Scientist: The target is the sporulation protein YabP from a Clostridiales bacterium, and the binder is an antibody Fv. Residues are numbered straight along each chain as shown.

Target sequence: MQEMNVKHTVLIEQRKNITVSGVESVVAFSEVKITLALIGGEKMYVAGSGLKITAFSKSSGAFTAEGSVTGVSYGGKSFAARLFK

Starting heavy-chain and light-chain sequences: VH: DVQLQESGPSLVKPSQTLSLTCSVTGDTKKQGGASWIRKFPGNRLEYMGYVLLKDLIHYNPSLKSRISITRDTSKNQYYLDLNSVTTEDTATYYCANINGKYWGQGTLVTVSA VL: DIVLTQSPATLSVTPGNSVSLSCRASQSVEGLLHWYQQKSHESPRLLIKYASESVSGIPSRFRGRGRGTRFRLSINSVETEDFGMYFCQQIYTNNPTFGGGTKLEIK

Folding the sequences together gives this model.
């Protein structure tokens, strides 16, 4: 499965920049919350203020955003990901 | 402050492609993308889609087969193409920034033979 | 898609009185809901962001509350310039749908 070959990492610099790898898609965004779907179906949430997505590459799974980052959290997998485990 | 303005034809024939441009002026570095929204006769709003980045585009599922939203960063412009229009696509079309604070004035597009 | 149901469809009020407009979501949108005003021949104007946060330049008589599936917009002491359409919008998903609107009109 492709998720076995993609590392998930999170780097937060100065609470102003966040870089995430292993991102499958951007599910939703706003200046206060960004929702990412990770390879394998798990969701990741970025909380903050003034958030702006600065880059996303679907092919590499690389994601970057800037703004005031106040938190990162993880949540449930999609229904489809559970079926194919 | 950011200013947005829609431009394009006001009349389009059925089966043609509706093409609109959103031009952004002012503090363009605050503009991180654009949304397209339309208002039908009867005051119903429909979110059509957005573009944030080249690989970050989303379309309303009801329009997915007919819609294209693109951007030209060097010109500070965003584009809407809606294929195969019918009279039901008659609406006022708006572009807006992503957070909804700044909207263009809107442009009425009528689809008729 | 998340469906937003606004009620009432039309609300008649005498200036000086206060009103409350309802927006109900078909599933939880947490606090990720905006309110807009649209007057005749104008573009929508953002009134309240994130359910209850004020927006610069908006009179304090506009207040929002709610979380999850139930949201309200209150207008204290309605003024004549307040008449027009009011829409809620959820931004919880990548398809940020609008409610059907409430028309606020003079009684």
């Amino acid at each position: 499965m492709q998720e076995m070959n993609v590392k998930h990492t999170v780097l937060i610099e100065q609470r102003k920049n966040i870089t995430v790898s292993g991102v499958e898609s951007v599910v939703a965004f706003s200046e206060v919350k960004i929702t990412l779907a990770l390879i394998g179906g798990e969701k990741m949430y970025v909380a903050g203020s003034g958030l702006k997505i600065t880059a996303f590459s679907k092919s590499s799974g690389a994601f970057t955003a800037e703004g005031s980052v106040t938190g990162v959290s993880y949540g449930g997998k999609s229904f489809a990901a559970r079926l194919f485990k | 402050d950011v200013q947005l303005q829609e431009s394009g034809p006001s009349l389009v024939k059925p089966s043609q492609t509706l093409s609109l441009t959103c031009s952004v002026t002012g503090d363009t570095k605050k503009q991180g993308g654009a949304s397209w929204i339309r208002k039908f006769p009867g005051n119903r709003l429909e979110y059509m889609g957005y573009v944030l980045l080249k690989d970050l585009i989303h379309y309303n599922p009801s329009l997915k087969s007919r819609i294209s939203i693109t951007r030209d960063t060097s010109k500070n412009q965003y584009y809407l193409d809606l294929n195969s229009v019918t009279t039901e696509d008659t609406a006022t079309y708006y572009c807006a920034n992503i957070n909804g604070k700044y909207w263009g004035q809107g442009t009425l597009v009528t689809v008729s033979a | 898609d998340i469906v937003l149901t606004q009620s009432p469809a039309t609300l008649s009020v005498t200036p000086g009185n206060s009103v409350s407009l309802s927006c109900r979501a078909s599933q939880s949108v947490e606090g990720l809901l905006h309110w807009y005003q649209q007057k005749s021949h104008e573009s929508p104007r953002l009134l309240i962001k994130y359910a209850s946060e004020s927006v610069s330049g908006i009179p304090s008589r506009f207040r929002g509350r709610g979380r999850g599936t139930r949201f309200r917009l209150s207008i204290n002491s309605v003024e004549t310039e307040d008449f027009g359409m009011y829409f809620c919008q959820q931004i919880y998903t990548n398809n940020p749908t609008f409610g059907g609107g409430t028309k606020l009109e003079i009684k």

Colleague: Everything we say about structure or binding is a computed prediction from modeled complexes of the two proteins, not a measurement.

Scientist: The first trial pairs heavy-chain L52F with light-chain Y50F. After these mutations, is predicted binding to the target going down?

Colleague: Yes, it goes down, and by a lot in the predictions. Heavy-chain L52, in CDR-H2, packs against the target's F29. Light-chain Y50, in CDR-L2, lies against S30 and V32, and its side chain hydrogen-bonds to the backbone of E31. The model can't place the variant reliably, so there are no new contacts to read. Phenylalanine has no hydroxyl, so Y50F probably gives up that hydrogen bond, but the pair can't be separated here. The starting design remains the best design so far.

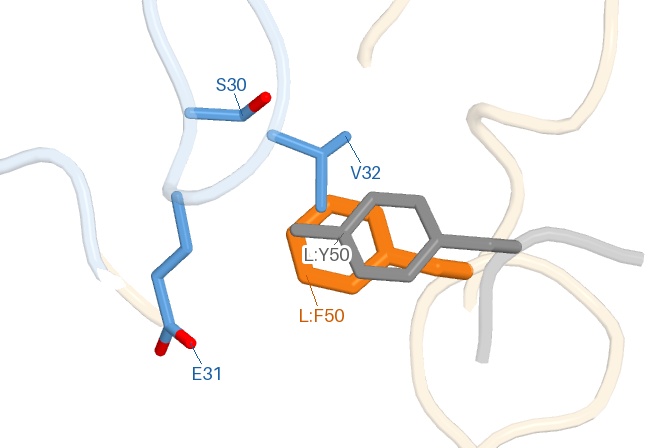
Light-chain Y50F, with the old side chain in gray, the new one in orange and the target's S30, E31 and V32 in blue. The close-ups each come from a single predicted structure, whose polar contacts are dashed; the description keeps to bonds found in a majority of the models.

Scientist: Next, heavy-chain I98V with light-chain P96A. How should this variant be ranked against the best design so far in predicted binding?

Colleague: Above it, so it becomes the best design so far. Heavy-chain residue 98, in CDR-H3, packs on the target's F29 both as isoleucine and as the slightly smaller valine. Light-chain residue 96, in CDR-L3, has no lasting target contact before or after. Elsewhere, heavy-chain D55 now packs on F56 and light-chain N94 adds a hydrogen bond to the backbone of V26, while heavy-chain L53 loses I53 and heavy-chain N99 loses its hydrogen bond to E31. Those shifts run both ways, so the contacts don't clearly explain the gain, and neither mutation can claim it alone.

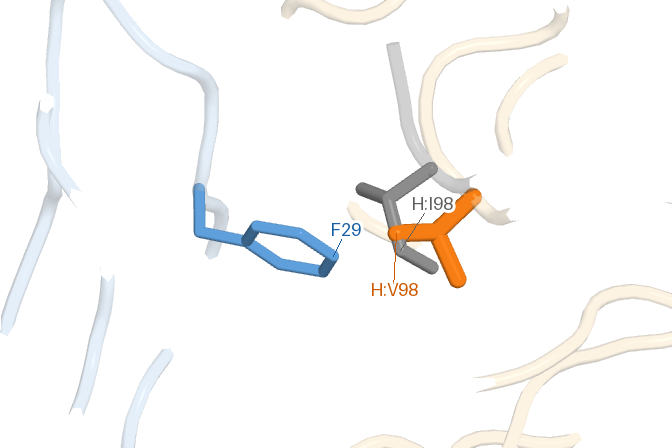
Heavy-chain I98V, old side chain gray and new one orange, beside the target's F29 in blue.

Scientist: Then heavy-chain D55H with light-chain L32F. Is the pair expected to be affinity-enhancing or affinity-reducing?

Colleague: Expected to be reducing, strongly so. Heavy-chain D55, in CDR-H2, packs on the target's F56, and its side chain hydrogen-bonds to the backbone of K58. Histidine in its place holds no steady contact. Light-chain L32, in CDR-L1, packs on K33, and the larger phenylalanine also reaches V32. Heavy-chain N99 regains its hydrogen bond to E31 as well. Losing both D55 contacts may outweigh those additions, though the trial can't prove it. The best design so far keeps D55 and L32.

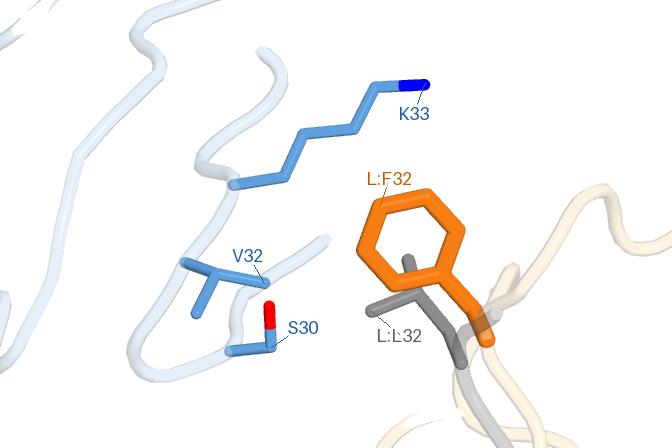
Light-chain L32F, old side chain gray and new one orange, with the target's S30, V32 and K33 in blue.

Scientist: Now heavy-chain L52I with light-chain Y50F. Does this weaken the predicted interaction between binder and target?

Colleague: Yes, the predicted interaction weakens, and the pair is dropped. This time the variant can be modeled with confidence. Heavy-chain L52 touches the target's F29 and I53, while isoleucine keeps only F29. Light-chain F50 still packs on S30 and V32, but the hydrogen bond to the backbone of E31 is gone, along with the packing on E31. The missing hydroxyl is a likely contributor. The altered packing at heavy-chain 52 may be another.

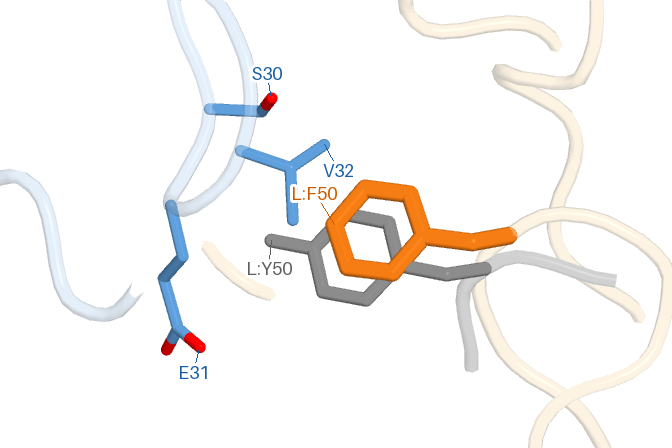
Light-chain Y50F, old side chain gray and new one orange, with the target's S30, E31 and V32 in blue.

Scientist: Light-chain Y50V with light-chain Y92F: pick the right word for this variant's predicted binding, stronger or weaker?

Colleague: Weaker, so the best design so far doesn't change. V50 keeps its packing on the target's V32 but loses S30, E31 and the hydrogen bond. Residue 92, in CDR-L3, only grazes A28 and K33 with either side chain. Two contacts appear elsewhere: a hydrogen bond from the backbone of heavy-chain K29 to K52, and a salt bridge from light-chain K49 to E31. They don't rescue the prediction. Valine is small and can't hydrogen-bond through its side chain, which probably matters here, though Y92F came along too.

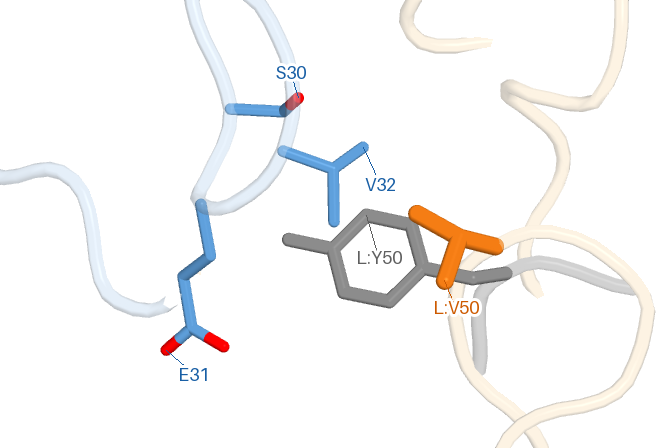
Light-chain Y50V, old side chain gray and new one orange, with the target's S30, E31 and V32 in blue.

Scientist: Heavy-chain D55S with light-chain L32R. Would you estimate that this improves, impairs or maintains binding?

Colleague: It likely impairs it, with a large predicted drop, and it isn't carried forward. Before the change, heavy-chain D55 packs on the target's F56 and hydrogen-bonds to the backbone of K58, and light-chain L32 packs on K33. The variant has no trustworthy modeled pose, so its own contacts are unknown. One plausible problem is charge: L32R puts a positive arginine where leucine had been lying against a positive lysine. D55S may cost something too, and the trial doesn't divide the blame.

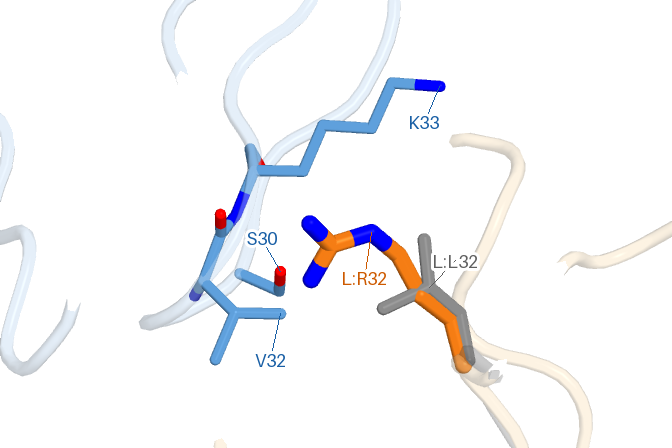
Light-chain L32R laid onto the earlier design's pose, old side chain gray and new one orange, with the target's S30, V32 and K33 in blue.

Scientist: After heavy-chain L56D and light-chain L32F together, is predicted binding going down?

Colleague: Yes, it goes far down, and the best design so far stands. Heavy-chain L56, in CDR-H2, packs on the target's V26, I53 and F56, a thoroughly greasy set of neighbors. Again the variant can't be placed with confidence. Putting a charged aspartate among those hydrophobic side chains is a likely reason for the loss, but L32F was present as well.

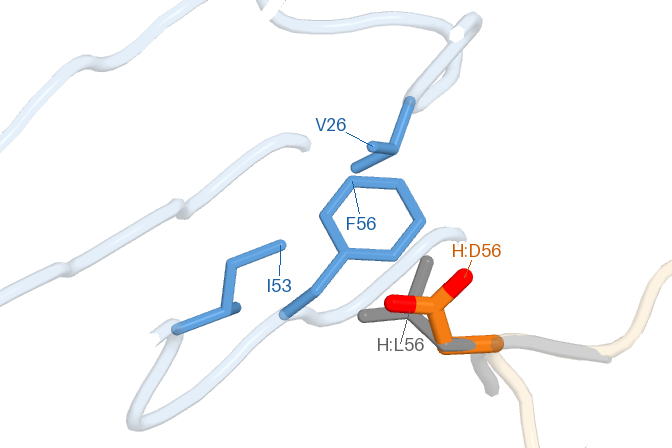
Heavy-chain L56D laid onto the earlier design's pose, old side chain gray and new one orange, with the target's V26, I53 and F56 in blue.

Scientist: Heavy-chain K101Y, on its own. How should it rank against the best design so far?

Colleague: Above it in predicted binding, and it becomes the best design so far. K101, in CDR-H3, has no steady contact with the target. Y101 makes a light touch on E31. With only one mutation, the gain belongs to K101Y, but so faint a contact explains it only partly. Tyrosine's broad, polar-tipped ring may simply suit this spot better than lysine's flexible chain.

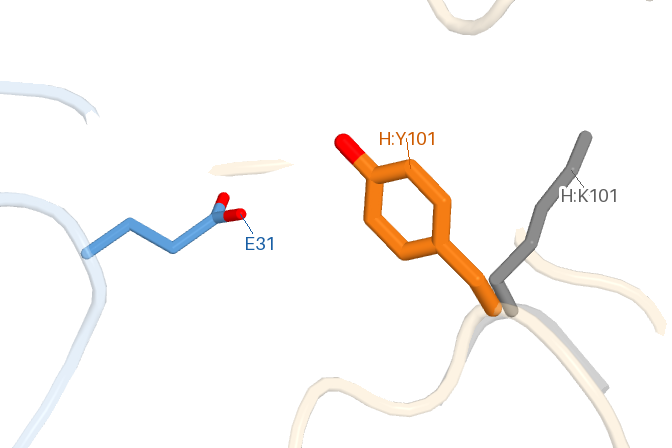
Heavy-chain K101Y, old side chain gray and new one orange, with the target's E31 in blue.

Scientist: And heavy-chain Y101H at the same position: expected to be affinity-enhancing or affinity-reducing?

Colleague: Expected to be reducing, so Y101 stays. Histidine is also aromatic, but it is smaller and loses the light touch on the target's E31. That suggests a ring alone isn't enough here, and that tyrosine's extra reach or its hydroxyl helps.

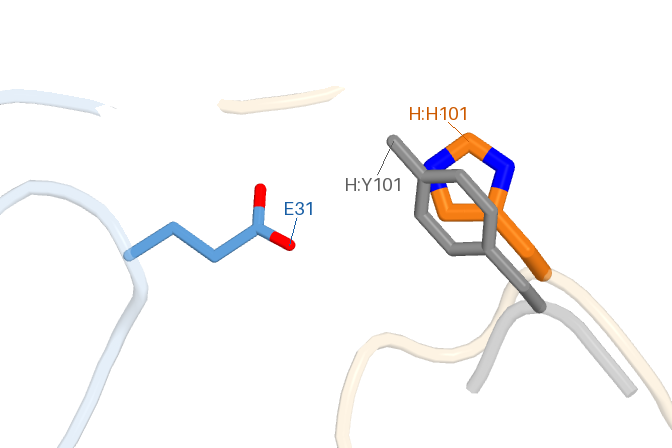
Heavy-chain Y101H, old side chain gray and new one orange, with the target's E31 in blue.

Scientist: Light-chain Y50R with light-chain N94L. Does the pair weaken the predicted interaction?

Colleague: Yes, it weakens it, and neither mutation is kept. By now Y50 also hydrogen-bonds to the side chain of the target's E31. R50 replaces its hydrogen bonds with a salt bridge to E31 and keeps only the packing on V32. N94, in CDR-L3, hydrogen-bonds to the backbone of V26 and V27, while L94 packs on V27 and A28 instead. Heavy-chain K30 gains a salt bridge to E31 and heavy-chain L53 gains T54, but heavy-chain L52 loses I53 and D55 loses K58. The new charge pairing apparently doesn't repay what is lost, though two mutations are mixed here.

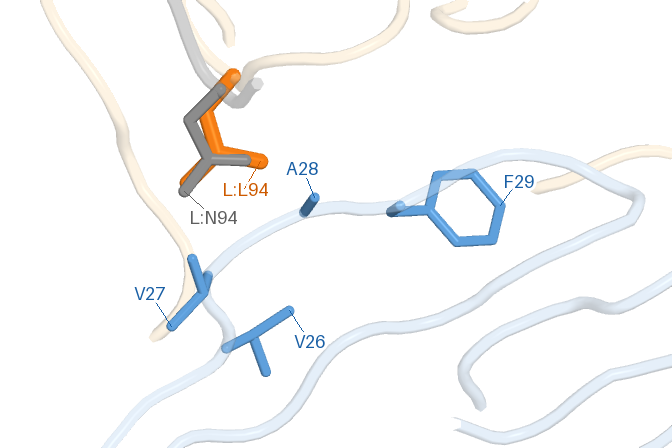
Light-chain N94L, old side chain gray and new one orange, with the target's V26, V27, A28 and F29 in blue.

Scientist: Heavy-chain L53F alone. Stronger or weaker?

Colleague: Neither; predicted binding is about equal, and the best design so far keeps L53. Leucine, in CDR-H2, packs on the target's A55, while the bulkier phenylalanine spreads over I53, T54 and A55. More contact brings no predicted gain, and the contacts don't show why.

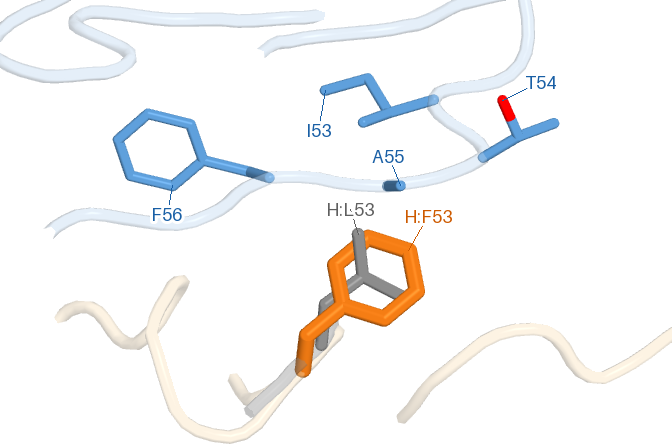
Heavy-chain L53F, old side chain gray and new one orange, with the target's I53, T54, A55 and F56 in blue.

Scientist: Light-chain Y50K, also alone. Does it improve, impair or maintain binding?

Colleague: It likely impairs it, by a large margin, so Y50 stays. A positive lysine near the negative E31 sounds attractive, yet the model finds no reliable pose. Lysine lacks the aromatic ring that packs on the target's S30, E31 and V32, and opposite charge probably can't make up for that.

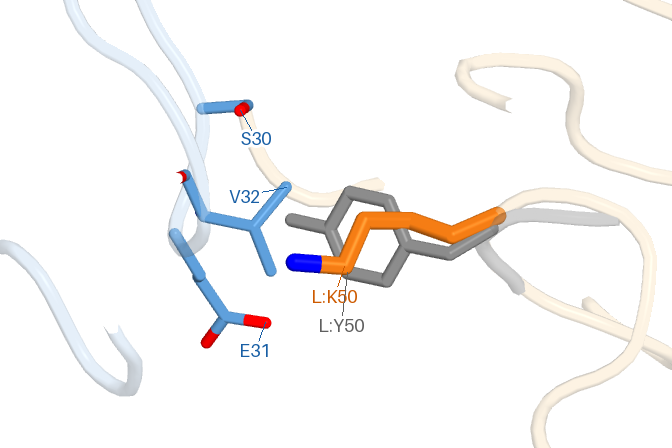
Light-chain Y50K laid onto the earlier design's pose, old side chain gray and new one orange, with the target's S30, E31 and V32 in blue.

Scientist: Heavy-chain Y101K with light-chain Y50I. Is predicted binding going down after these?

Colleague: Yes, it goes down, and the best design so far is unchanged. K101 loses the touch on the target's E31. I50 keeps V32 but gives up S30, E31 and both hydrogen bonds. Light-chain K49 now packs on E31 and forms a salt bridge with it, without restoring the prediction. Isoleucine is greasy but can't hydrogen-bond through its side chain, a likely part of the loss, with Y101K possibly adding to it.

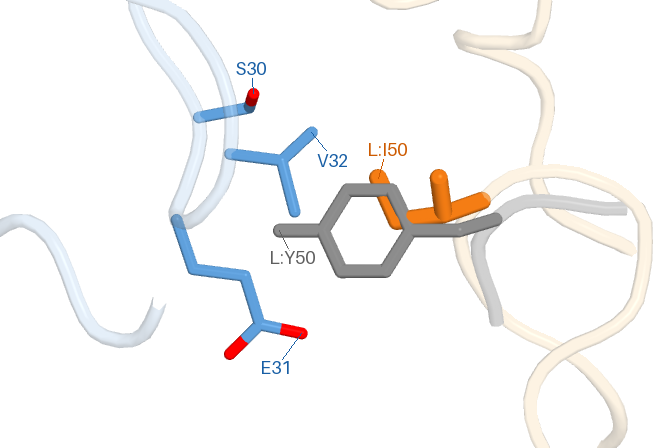
Light-chain Y50I, old side chain gray and new one orange, with the target's S30, E31 and V32 in blue.

Scientist: Light-chain Y50R, this time without N94L. Where does it rank?

Colleague: Far below the best design so far in predicted binding, so it is set aside. R50 again forms a salt bridge with the target's E31 and packs on V32, but loses S30 and the tyrosine's hydrogen bonds. This isolates the position: arginine is enough to cause a large predicted loss, salt bridge included.

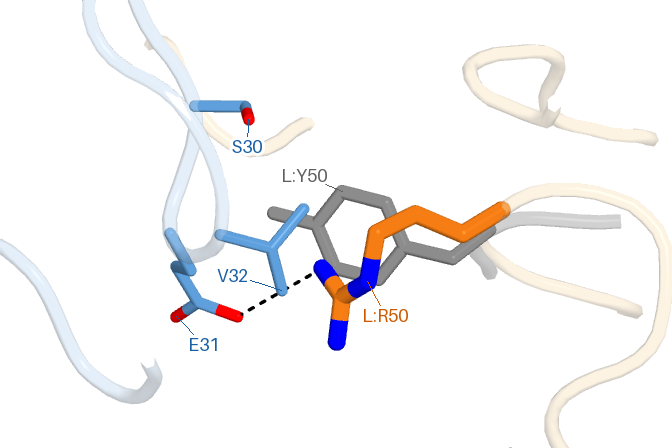
Light-chain Y50R, old side chain gray and new one orange, with the target's S30, E31 and V32 in blue.

Scientist: Heavy-chain G100Q with light-chain N94A. Affinity-enhancing or affinity-reducing?

Colleague: Expected to be enhancing, and it becomes the best design so far. Heavy-chain residue 100, in CDR-H3, has no steady target contact as glycine or glutamine. Light-chain N94 gives up its hydrogen bonds to V26 and V27, and A94 only brushes V27 and A28. The backbone of heavy-chain K30 gains a hydrogen bond to K52. On paper more contact is lost than gained, so the contacts don't explain the result, and the credit stays shared.

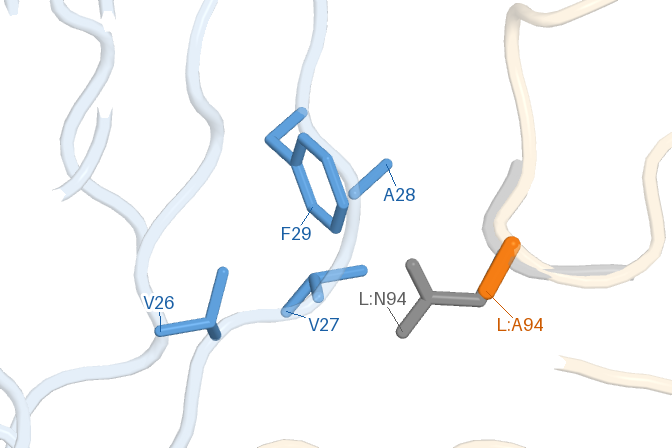
Light-chain N94A, old side chain gray and new one orange, with the target's V26, V27, A28 and F29 in blue.

Scientist: Which design ends up best overall?

Colleague: This last one, predicted to bind far better than the starting design. It carries heavy-chain I98V, G100Q and K101Y, and light-chain N94A and P96A.

Final heavy-chain and light-chain sequences: VH: DVQLQESGPSLVKPSQTLSLTCSVTGDTKKQGGASWIRKFPGNRLEYMGYVLLKDLIHYNPSLKSRISITRDTSKNQYYLDLNSVTTEDTATYYCANVNQYYWGQGTLVTVSA VL: DIVLTQSPATLSVTPGNSVSLSCRASQSVEGLLHWYQQKSHESPRLLIKYASESVSGIPSRFRGRGRGTRFRLSINSVETEDFGMYFCQQIYTANATFGGGTKLEIK

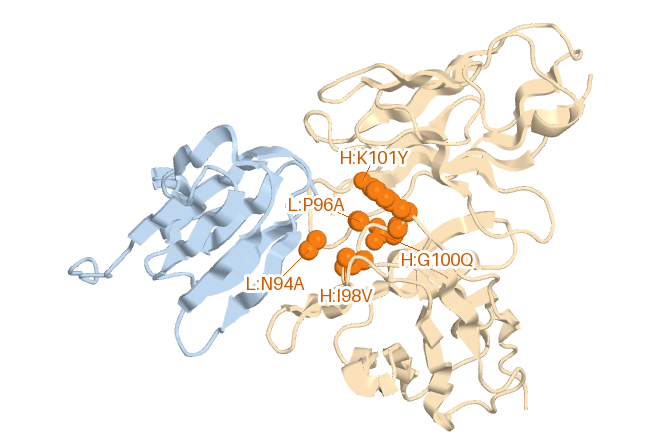
The whole final complex, with the target in pale blue, the binder in pale orange and the side chains that differ from the start as orange spheres.

Scientist: So what does this target want from a binder?

Colleague: The predictions favor a tyrosine at light-chain 50, facing the loop at S30, E31 and V32. It offers both a ring for packing and a hydroxyl for hydrogen bonding. Phenylalanine, valine, isoleucine, arginine and lysine all came with losses, and arginine and lysine did so alone. A salt bridge to E31 is no substitute.

Scientist: And the heavy chain?

Colleague: In CDR-H2, keep greasy side chains at 52, 53 and 56, against F29, V26, I53 and A55. Leucine serves at all three, and phenylalanine does equally well at 53. Avoid a charge at 56, though that warning comes from a paired trial. Keep D55 for its hydrogen bond to the backbone of K58; histidine and serine fell badly there, also in pairs. In CDR-H3, a compact greasy residue at 98 suits F29, and tyrosine at 101 beats lysine and histidine near E31.

Scientist: What remains uncertain?

Colleague: Light-chain 94 tolerates alanine, at least alongside G100Q, so its hydrogen bonds look dispensable. Light-chain L32 was changed only in losing pairs, so keeping it is merely the cautious choice. Light-chain E30 forms a salt bridge with K33, and the backbones of heavy-chain K29 and K30 hydrogen-bond to K52. None of those three was mutated, so the sensible default is to leave them alone.